# Mutations in a minibinder directed at an archaeal Toprim domain

A protein surface that mixes charged side chains with nonpolar patches and exposed loop backbone poses a difficult chemical problem. Water already solvates its polar groups well, so a binder must replace the interactions it displaces while also fitting the nonpolar parts. The site examined here was such a surface, on a Toprim domain-containing protein from unclassified Candidatus Bathyarchaeota.

The target sequence, which may represent one domain of the protein, was: MSETRKRDALERLKLLLSEVERSVDLVLVEGPRDVEALRYLGYAGEVATCNRFCVNDAELAETISSENERVLVLTDFDEEGSELNTRFSELLEHMGVTVEKAFRGEVARLMAALEVYVVEALDNVSESLSDVY

The starting design, a minibinder of 69 residues, was: EAAIERRIGDLATALYYVEQALKRDPGSRALKRLYLALLRDKQRAERELRKARRRRERGEDPDGEPANQ

The two are predicted to dock like this:
Amino acid sequence: MSETRKRDALERLKLLLSEVERSVDLVLVEGPRDVEALRYLGYAGEVATCNRFCVNDAELAETISSENERVLVLTDFDEEGSELNTRFSELLEHMGVTVEKAFRGEVARLMAALEVYVVEALDNVSESLSDVY
Amino acid sequence: EAAIERRIGDLATALYYVEQALKRDPGSRALKRLYLALLRDKQRAERELRKARRRRERGEDPDGEPANQ
């Protein structure tokens, strides 16, 4: 029963990511493992990371804003990830970027149904649910 | 598309080497400026690759190629 609900949520998440790919210029995540998780789920659009030791948040946001008009901020849904989402959303919006908040909300609901709150965990959950296939 | 993919790879390599230099000299404003410029250039190239792929998916490029497609 719970695996069936999780498989349904996972399929809906993959469909949502396909819509994101057509709608945004860039997805901003925390680090390289998050990128790998999105690629495992089939996301082929551009992804950038915000957890970089050599640049601060404002510097990265300025660089993103110079080349991207629509951005999904997809940091983790724990306390730290939510703070990063608020900070980058404010920076990017101040610089004229459209931040896609509805997509983040939809991802949050689907990840909660999968009982995970960090993006990097999605590849492990997806792999676990795919063992039967 | 191949030329864009090669430029992206070259930019990723350059970013790697500038990151190593910044680990040894984290206060260098010149190296940080170079890093940010390379990152912007890479993002621009990736945007152009995405646009080129979307045009191909819609069939806009195949009909415009030279006769030896």

All structures and binding effects described here came from computation, and none from experiment. At each step, a script introduced one or two mutations into the best design so far, termed the reference, and the variant was compared with it. The first reference was the starting design, which could not be placed on the target with confidence.

## Arg40 to Gln

The first step removed a positive charge from the binder's second helix, where Arg40 had no assignable contacts. The variant ranked worse and was discarded. Its placement was also uncertain, so no structural explanation was available.

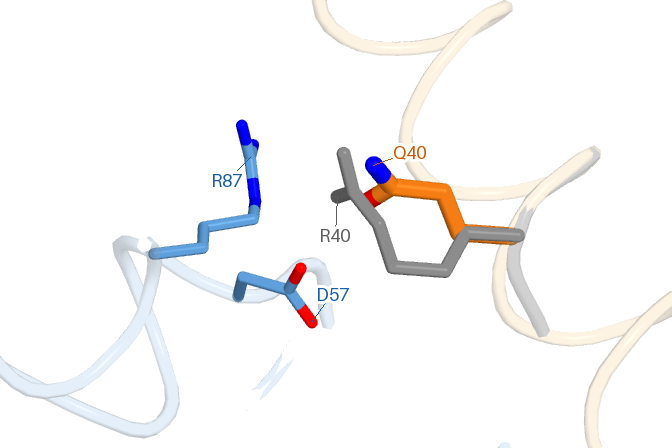
Binder Arg40 to Gln near target Asp57 and Arg87, with the old binder laid onto the new pose, the old side chain gray, the new one orange and target residues blue. Dashes in these pictures mark polar contacts in a single prediction; only those that persist from model to model count as bonds in the text.

## Tyr35 to Phe and Leu36 to Val

Two neighbors in the second helix, neither with known partners, were trimmed by a hydroxyl and a carbon, respectively. The pair was computed to be unfavorable. The binding mode remained undefined, and the starting design was retained.

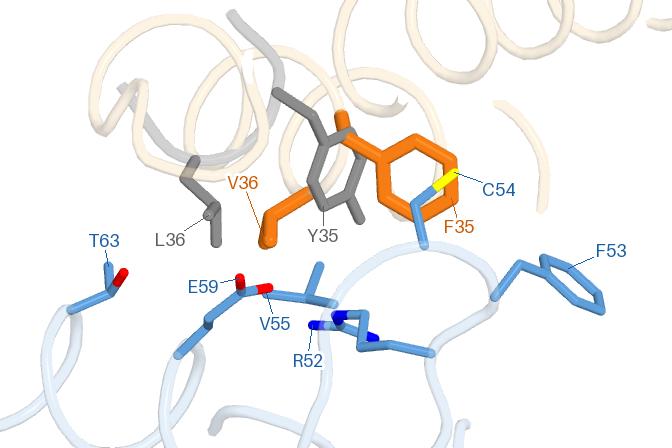
Binder Tyr35 to Phe and Leu36 to Val, with target Arg52, Phe53, Cys54 and Val55.

## Glu46 to Trp and Arg47 to Lys

Further along the same helix, an acid became a large aromatic residue and one base replaced another. Neither original residue had defined contacts. This variant was a far better predicted binder and became the reference.

A confident pose now emerged, with binder Trp46 lying against target Gly45 and Glu46, and binder Lys47 forming a salt bridge to target Glu67. Glycine leaves the backbone exposed, plausibly offering a platform for the flat indole ring, and removing an acid may also have eased repulsion. This step could not apportion the gain between the two mutations.

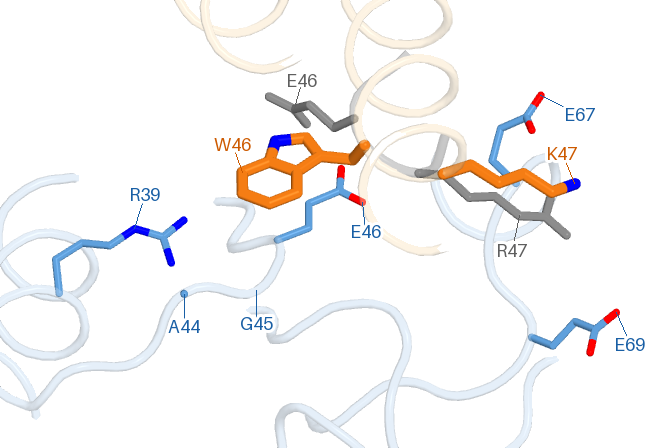
Binder Glu46 to Trp and Arg47 to Lys, with target Gly45, Glu46 and Glu67.

## Glu19 to Pro and Arg50 to Gly

Binder Glu19, in the first helix, only grazed target Phe53 and Cys54. Binder Arg50, in the second, formed salt bridges with target Asp25 and Glu46, and also lay against Asp25 and hydrogen-bonded to its backbone. The double mutation was predicted to weaken binding greatly.

The pose became uncertain. Losing the arginine's network was a likely cause, but proline and glycine both destabilize helices, so damage to the fold may have contributed.

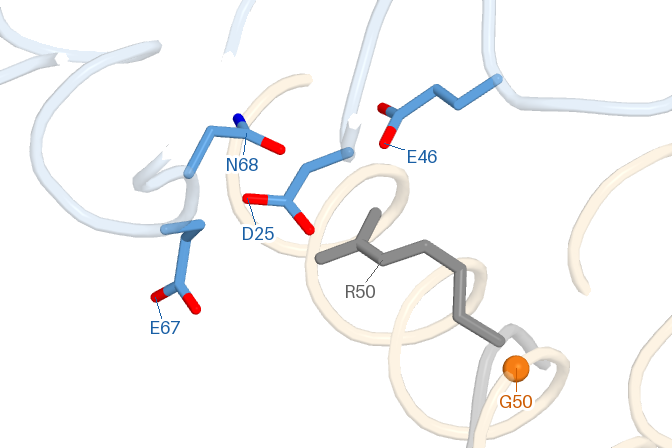
Binder Arg50 to Gly, with target Asp25 and Glu46.

## Leu36 to Arg and Trp46 to Gln

This step made two hydrophobic residues polar: binder Leu36, which rested on target Val55, and binder Trp46, which covered target Gly45 and Glu46. The variant ranked far worse, and no reliable complex was obtained. Two separate packing contacts had been altered at once, and either change could have been responsible.

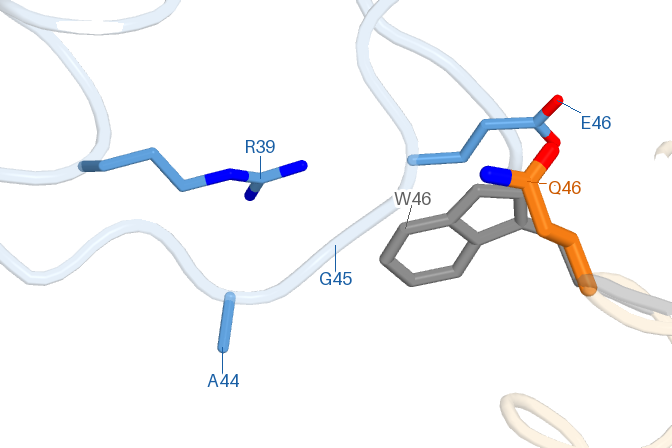
Binder Trp46 to Gln near target Gly45 and Glu46, with the variant laid onto the earlier design's pose.

## Arg44 to Tyr

Arg44, in the binder's second helix, lay against target Glu67 and paired with its charge. Substituting tyrosine was predicted to be harmful.

The ring still touched Glu67, but the salt bridge was gone, suggesting that packing alone was an inadequate replacement. Elsewhere, binder Tyr35 switched its hydrogen bond from target Arg52 to Asn51, and binder Gln43 gained one to target Asn68.

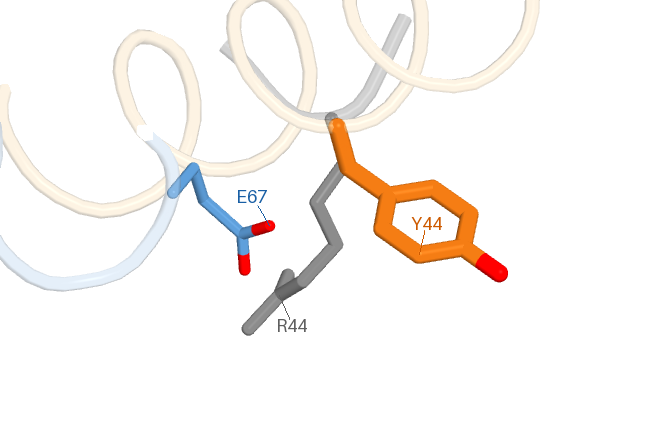
Binder Arg44 to Tyr, with target Glu67.

## Arg53 to Gln and Arg54 to Ala

Late in the binder's second helix, Arg53 hydrogen-bonded to the backbone of target Ala44, while Arg54 brushed target Asp25. Replacing both was computed to be highly unfavorable.

Neither new residue kept a stable contact. Other parts of the interface shifted too: binder Tyr35 left target Arg52 and Cys54 for Asn51, and binder Lys42 reached the backbone of target Val47. One or both arginines may have helped hold the helix in position.

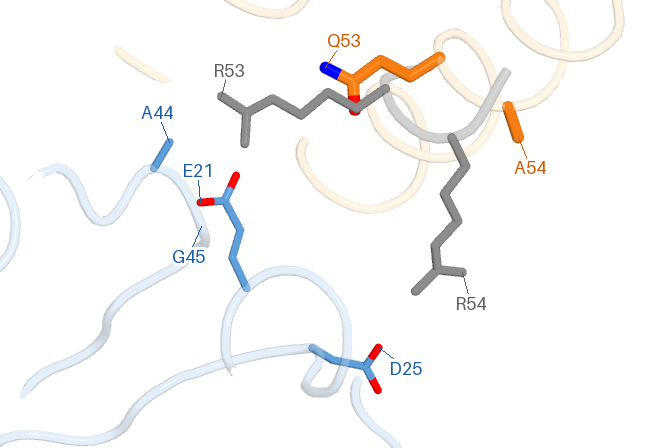
Binder Arg53 to Gln and Arg54 to Ala, with target Glu21, Asp25 and Ala44.

## Trp46 to Asn

Here binder Trp46, packed against target Gly45 and Glu46, was exchanged for a small amide with no accompanying mutation. The result was a far poorer predicted binder.

Asparagine touched only Glu46, and binder Arg53 lost its hydrogen bond to target Ala44. The tryptophan therefore mattered in its own right, probably by covering the loop and steadying nearby contacts.

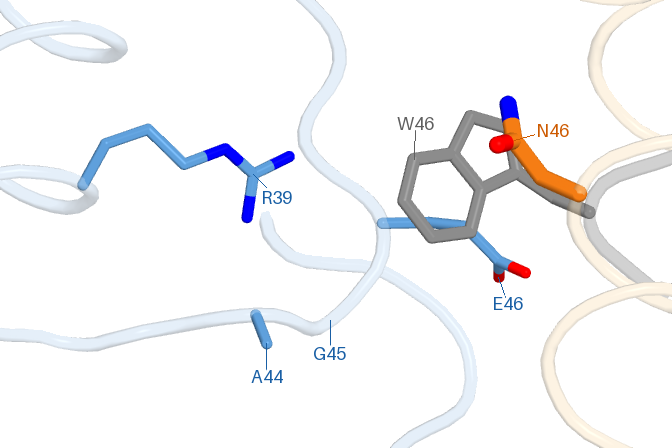
Binder Trp46 to Asn, with target Ala44, Gly45 and Glu46.

## Ala3 to Glu

Ala3, near the beginning of the binder's first helix, had no persistent contact with the target. Introducing an acid was predicted to be harmless, though of no clear benefit, and the reference was unchanged. Glutamate likewise found no partner, consistent with a position outside the interface.

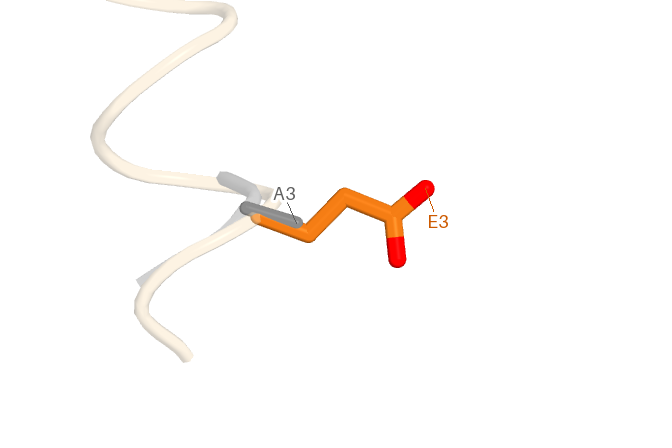
Binder Ala3 to Glu, with no target residue near enough to be drawn.

## Lys23 to Glu and Arg53 to Gln

A charge reversal at binder Lys23, which leaned on target Phe53 from the first helix, was combined with replacement of binder Arg53, the hydrogen-bond donor to target Ala44. The variant ranked far worse.

Binder Glu23 still packed against Phe53, whereas Gln53 was disengaged, and binder Tyr35 and Lys42 shifted much as in the earlier Gln53 variant. This recurrence implicated the loss of Arg53, although that mutation was never tested alone.

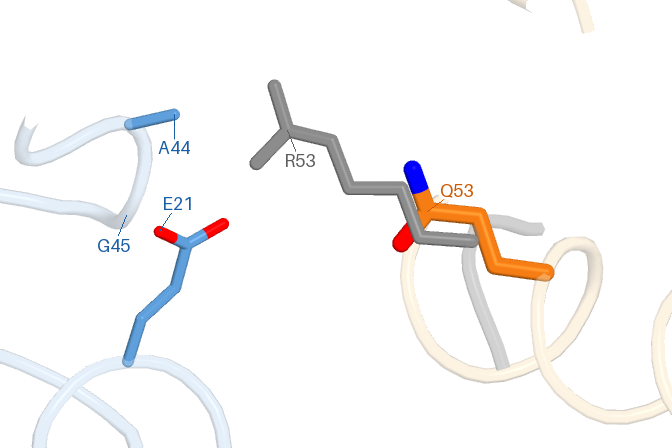
Binder Arg53 to Gln, with target Glu21, Ala44 and Gly45.

## Lys23 to Gln and Arg50 to Leu

Two binder charges were neutralized: Lys23, beside target Phe53, and Arg50, which bridged target Asp25 and Glu46. Together these mutations were predicted to weaken binding severely.

The binder could no longer be placed reliably. Leucine suits a helix, so a disrupted fold was less plausible than with glycine. Loss of the Arg50 salt bridges would fit both results, though each involved a second mutation.

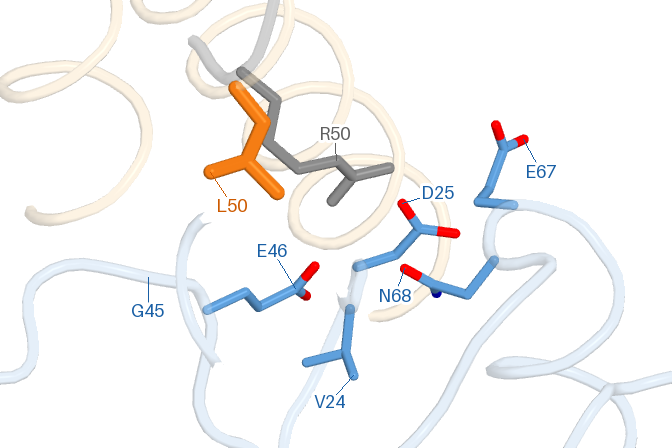
Binder Arg50 to Leu near target Asp25 and Glu46, with the variant laid onto the earlier design's pose.

## Tyr35 to Leu

Binder Tyr35 hydrogen-bonded to target Arg52 and packed against Cys54 and Val55 in the same loop. With leucine in its place the design ranked about the same, and tyrosine was retained.

Leucine kept only the Val55 contact, but binder Glu19 formed a salt bridge with target Arg52, and binder Leu39 packed against that arginine. These additions may have compensated, making the tyrosine's hydrogen bond dispensable.

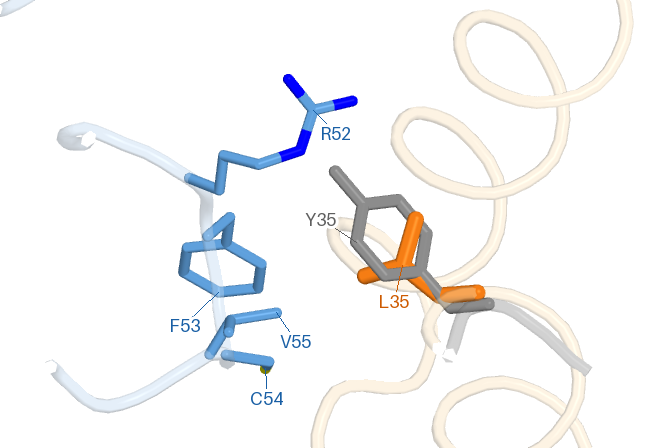
Binder Tyr35 to Leu, with target Arg52, Cys54 and Val55.

## Lys47 to Glu

This step reversed the charge of binder Lys47, a salt-bridge partner of target Glu67. The mutation was predicted to be very harmful.

The new glutamate made no lasting contact, presumably because it was repelled by the acid that lysine had attracted. The disturbance extended along the helix, where binder Lys32 lost its salt bridge to target Glu59.

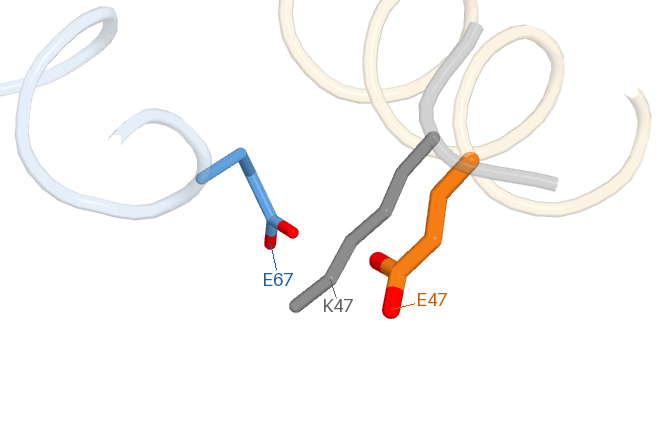
Binder Lys47 to Glu, with target Glu67.

## Gln43 to Glu

Binder Gln43 lay against Thr63 and Glu67 on a target helix, and glutamate preserved its shape while adding a charge. The variant ranked far worse and had no dependable pose. With size essentially constant, the likely causes were repulsion from Glu67 and the cost of partly burying a carboxylate.

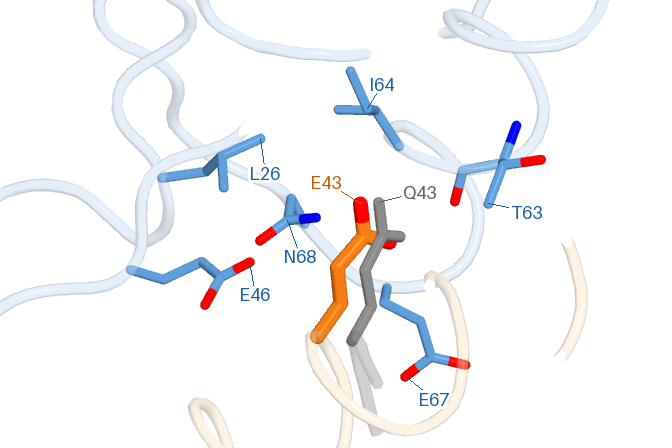
Binder Gln43 to Glu, with target Leu26, Glu46, Thr63, Ile64 and Glu67.

## Pro26 to Ala

Pro26, in the loop between the binder's helices, made only a glancing contact with target Phe53. Alanine was computed to be roughly neutral and was not adopted. It made the same marginal contact, suggesting that the interface depended little on the proline ring.

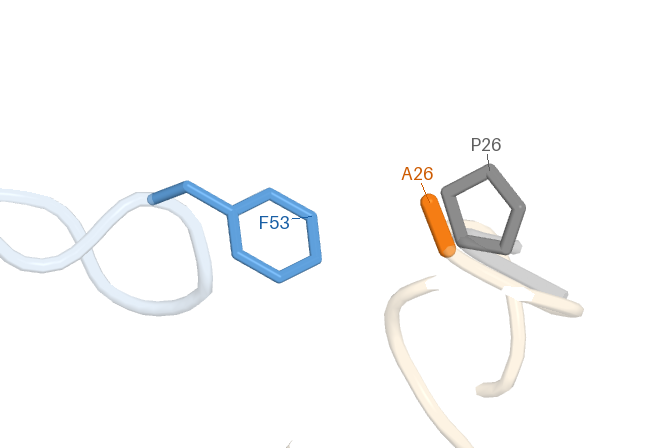
Binder Pro26 to Ala, with target Phe53.

## Leu39 to Gln

Binder Leu39, packed against target Thr63, was replaced by a polar residue of similar size. This gave a poorer predicted binder.

Glutamine still reached Thr63, while binder Tyr35 moved from target Arg52 to Asn51 and binder Lys32 gained packing against target Glu59. The contacts did not clearly explain the decline, though an amide would be costlier than leucine to withdraw from water.

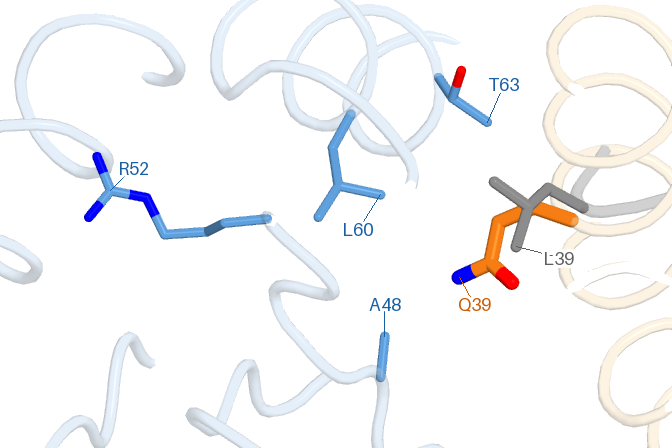
Binder Leu39 to Gln, with target Ala48, Arg52, Leu60 and Thr63.

## Trp46 to Arg

The binder's indole over target Gly45 and Glu46 was next exchanged for a long, positive side chain. The mutation was computed to be strongly unfavorable.

Arginine packed against target Glu46 and formed a salt bridge with it but, like asparagine, left Gly45 uncovered. Binder Arg50 also lost its packing and backbone hydrogen bond with target Asp25. New hydrogen bonds to target Glu67 and Asn68 did not compensate, suggesting that this position needed a broad ring more than a complementary charge.

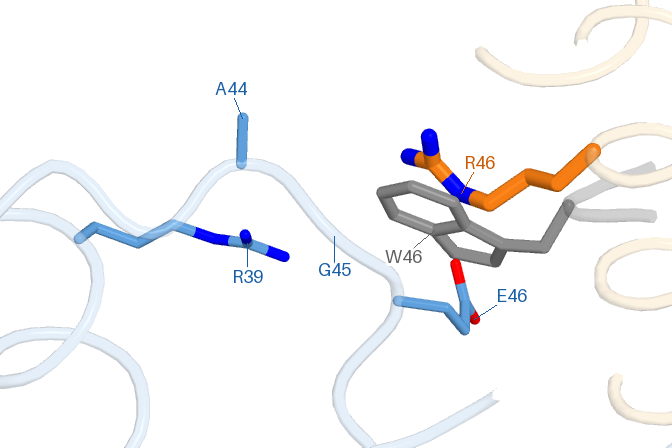
Binder Trp46 to Arg, with target Gly45 and Glu46.

## Gln43 to Phe

Binder Gln43, in contact with target Thr63 and Glu67, was replaced by an aromatic residue. The mutation was predicted to strengthen binding, and the variant became the reference.

Phenylalanine kept both contacts and added target Glu46, Ile64, and the strand residues Leu26 and Ala48. It appeared to fill a partly hydrophobic pocket that glutamine had left incompletely occupied. Such a pocket, with acids at its edge, would also explain the poor result with glutamate.

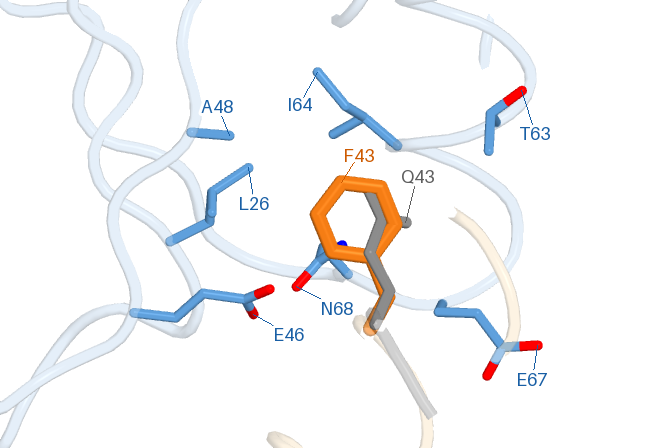
Binder Gln43 to Phe, with target Leu26, Glu46, Ala48, Thr63, Ile64 and Glu67.

## Leu36 to Glu and Arg54 to Leu

In the new reference, binder Leu36 rested on target Val55, and binder Arg54 hydrogen-bonded to the backbone of target Arg22. Mutating both produced a design that ranked far worse and lacked a credible pose.

Glutamate placed a charge at a nonpolar contact near target Glu59, and leucine could not supply the arginine's hydrogen bond. Either might have accounted for the decline.

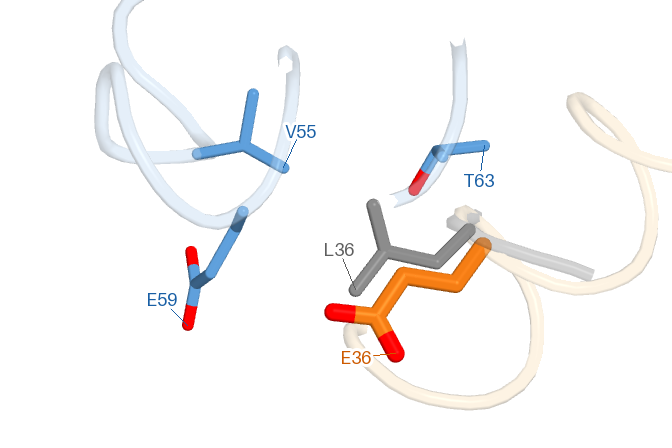
Binder Leu36 to Glu near target Val55, Glu59 and Thr63, with the variant laid onto the earlier design's pose.

## The resulting design

The best design carried Gln43 to Phe, Glu46 to Trp and Arg47 to Lys. It ranked far better than the starting design, and its interface was predicted with confidence.

Its sequence was: EAAIERRIGDLATALYYVEQALKRDPGSRALKRLYLALLRDKFRAWKELRKARRRRERGEDPDGEPANQ

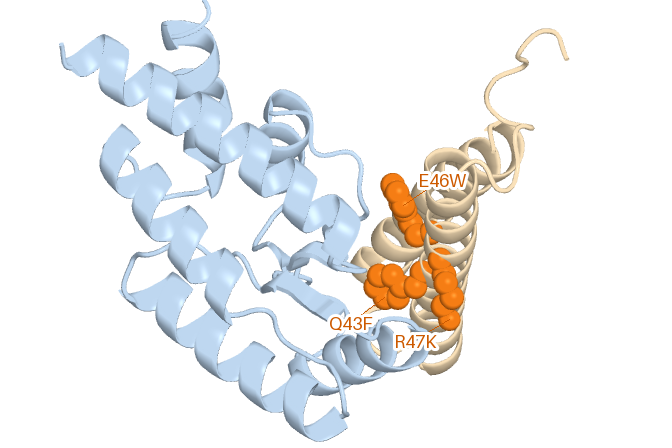
The final complex, with the target pale blue, the binder pale orange and side chains differing from the start as orange spheres.

## What the target wanted from a binder

The predictions favored an interface carried mainly by the binder's second helix, with two aromatic anchors: Phe43 in the pocket lined by target Leu26, Ala48 and Ile64, and Trp46 over target Gly45. Beside these, they favored positive side chains, with binder Arg44 and Lys47 pairing with target Glu67. Binder Arg50, bridging target Asp25 and Glu46, and Arg53, reaching target Glu21 and the Ala44 backbone, also appeared important, although the evidence came from double mutants.

Earlier in the helix, leucine was preferred to glutamine at binder position 39 and, less certainly, to the residues tried at 36, against target Val55. Binder positions 3, 26 and 35 tolerated the single substitutions tested. The predictions argued against acids at binder positions 43 and 47, against removing the bases facing the target's carboxylates, and against trading the ring at position 46 for a polar side chain, even one that gained a salt bridge.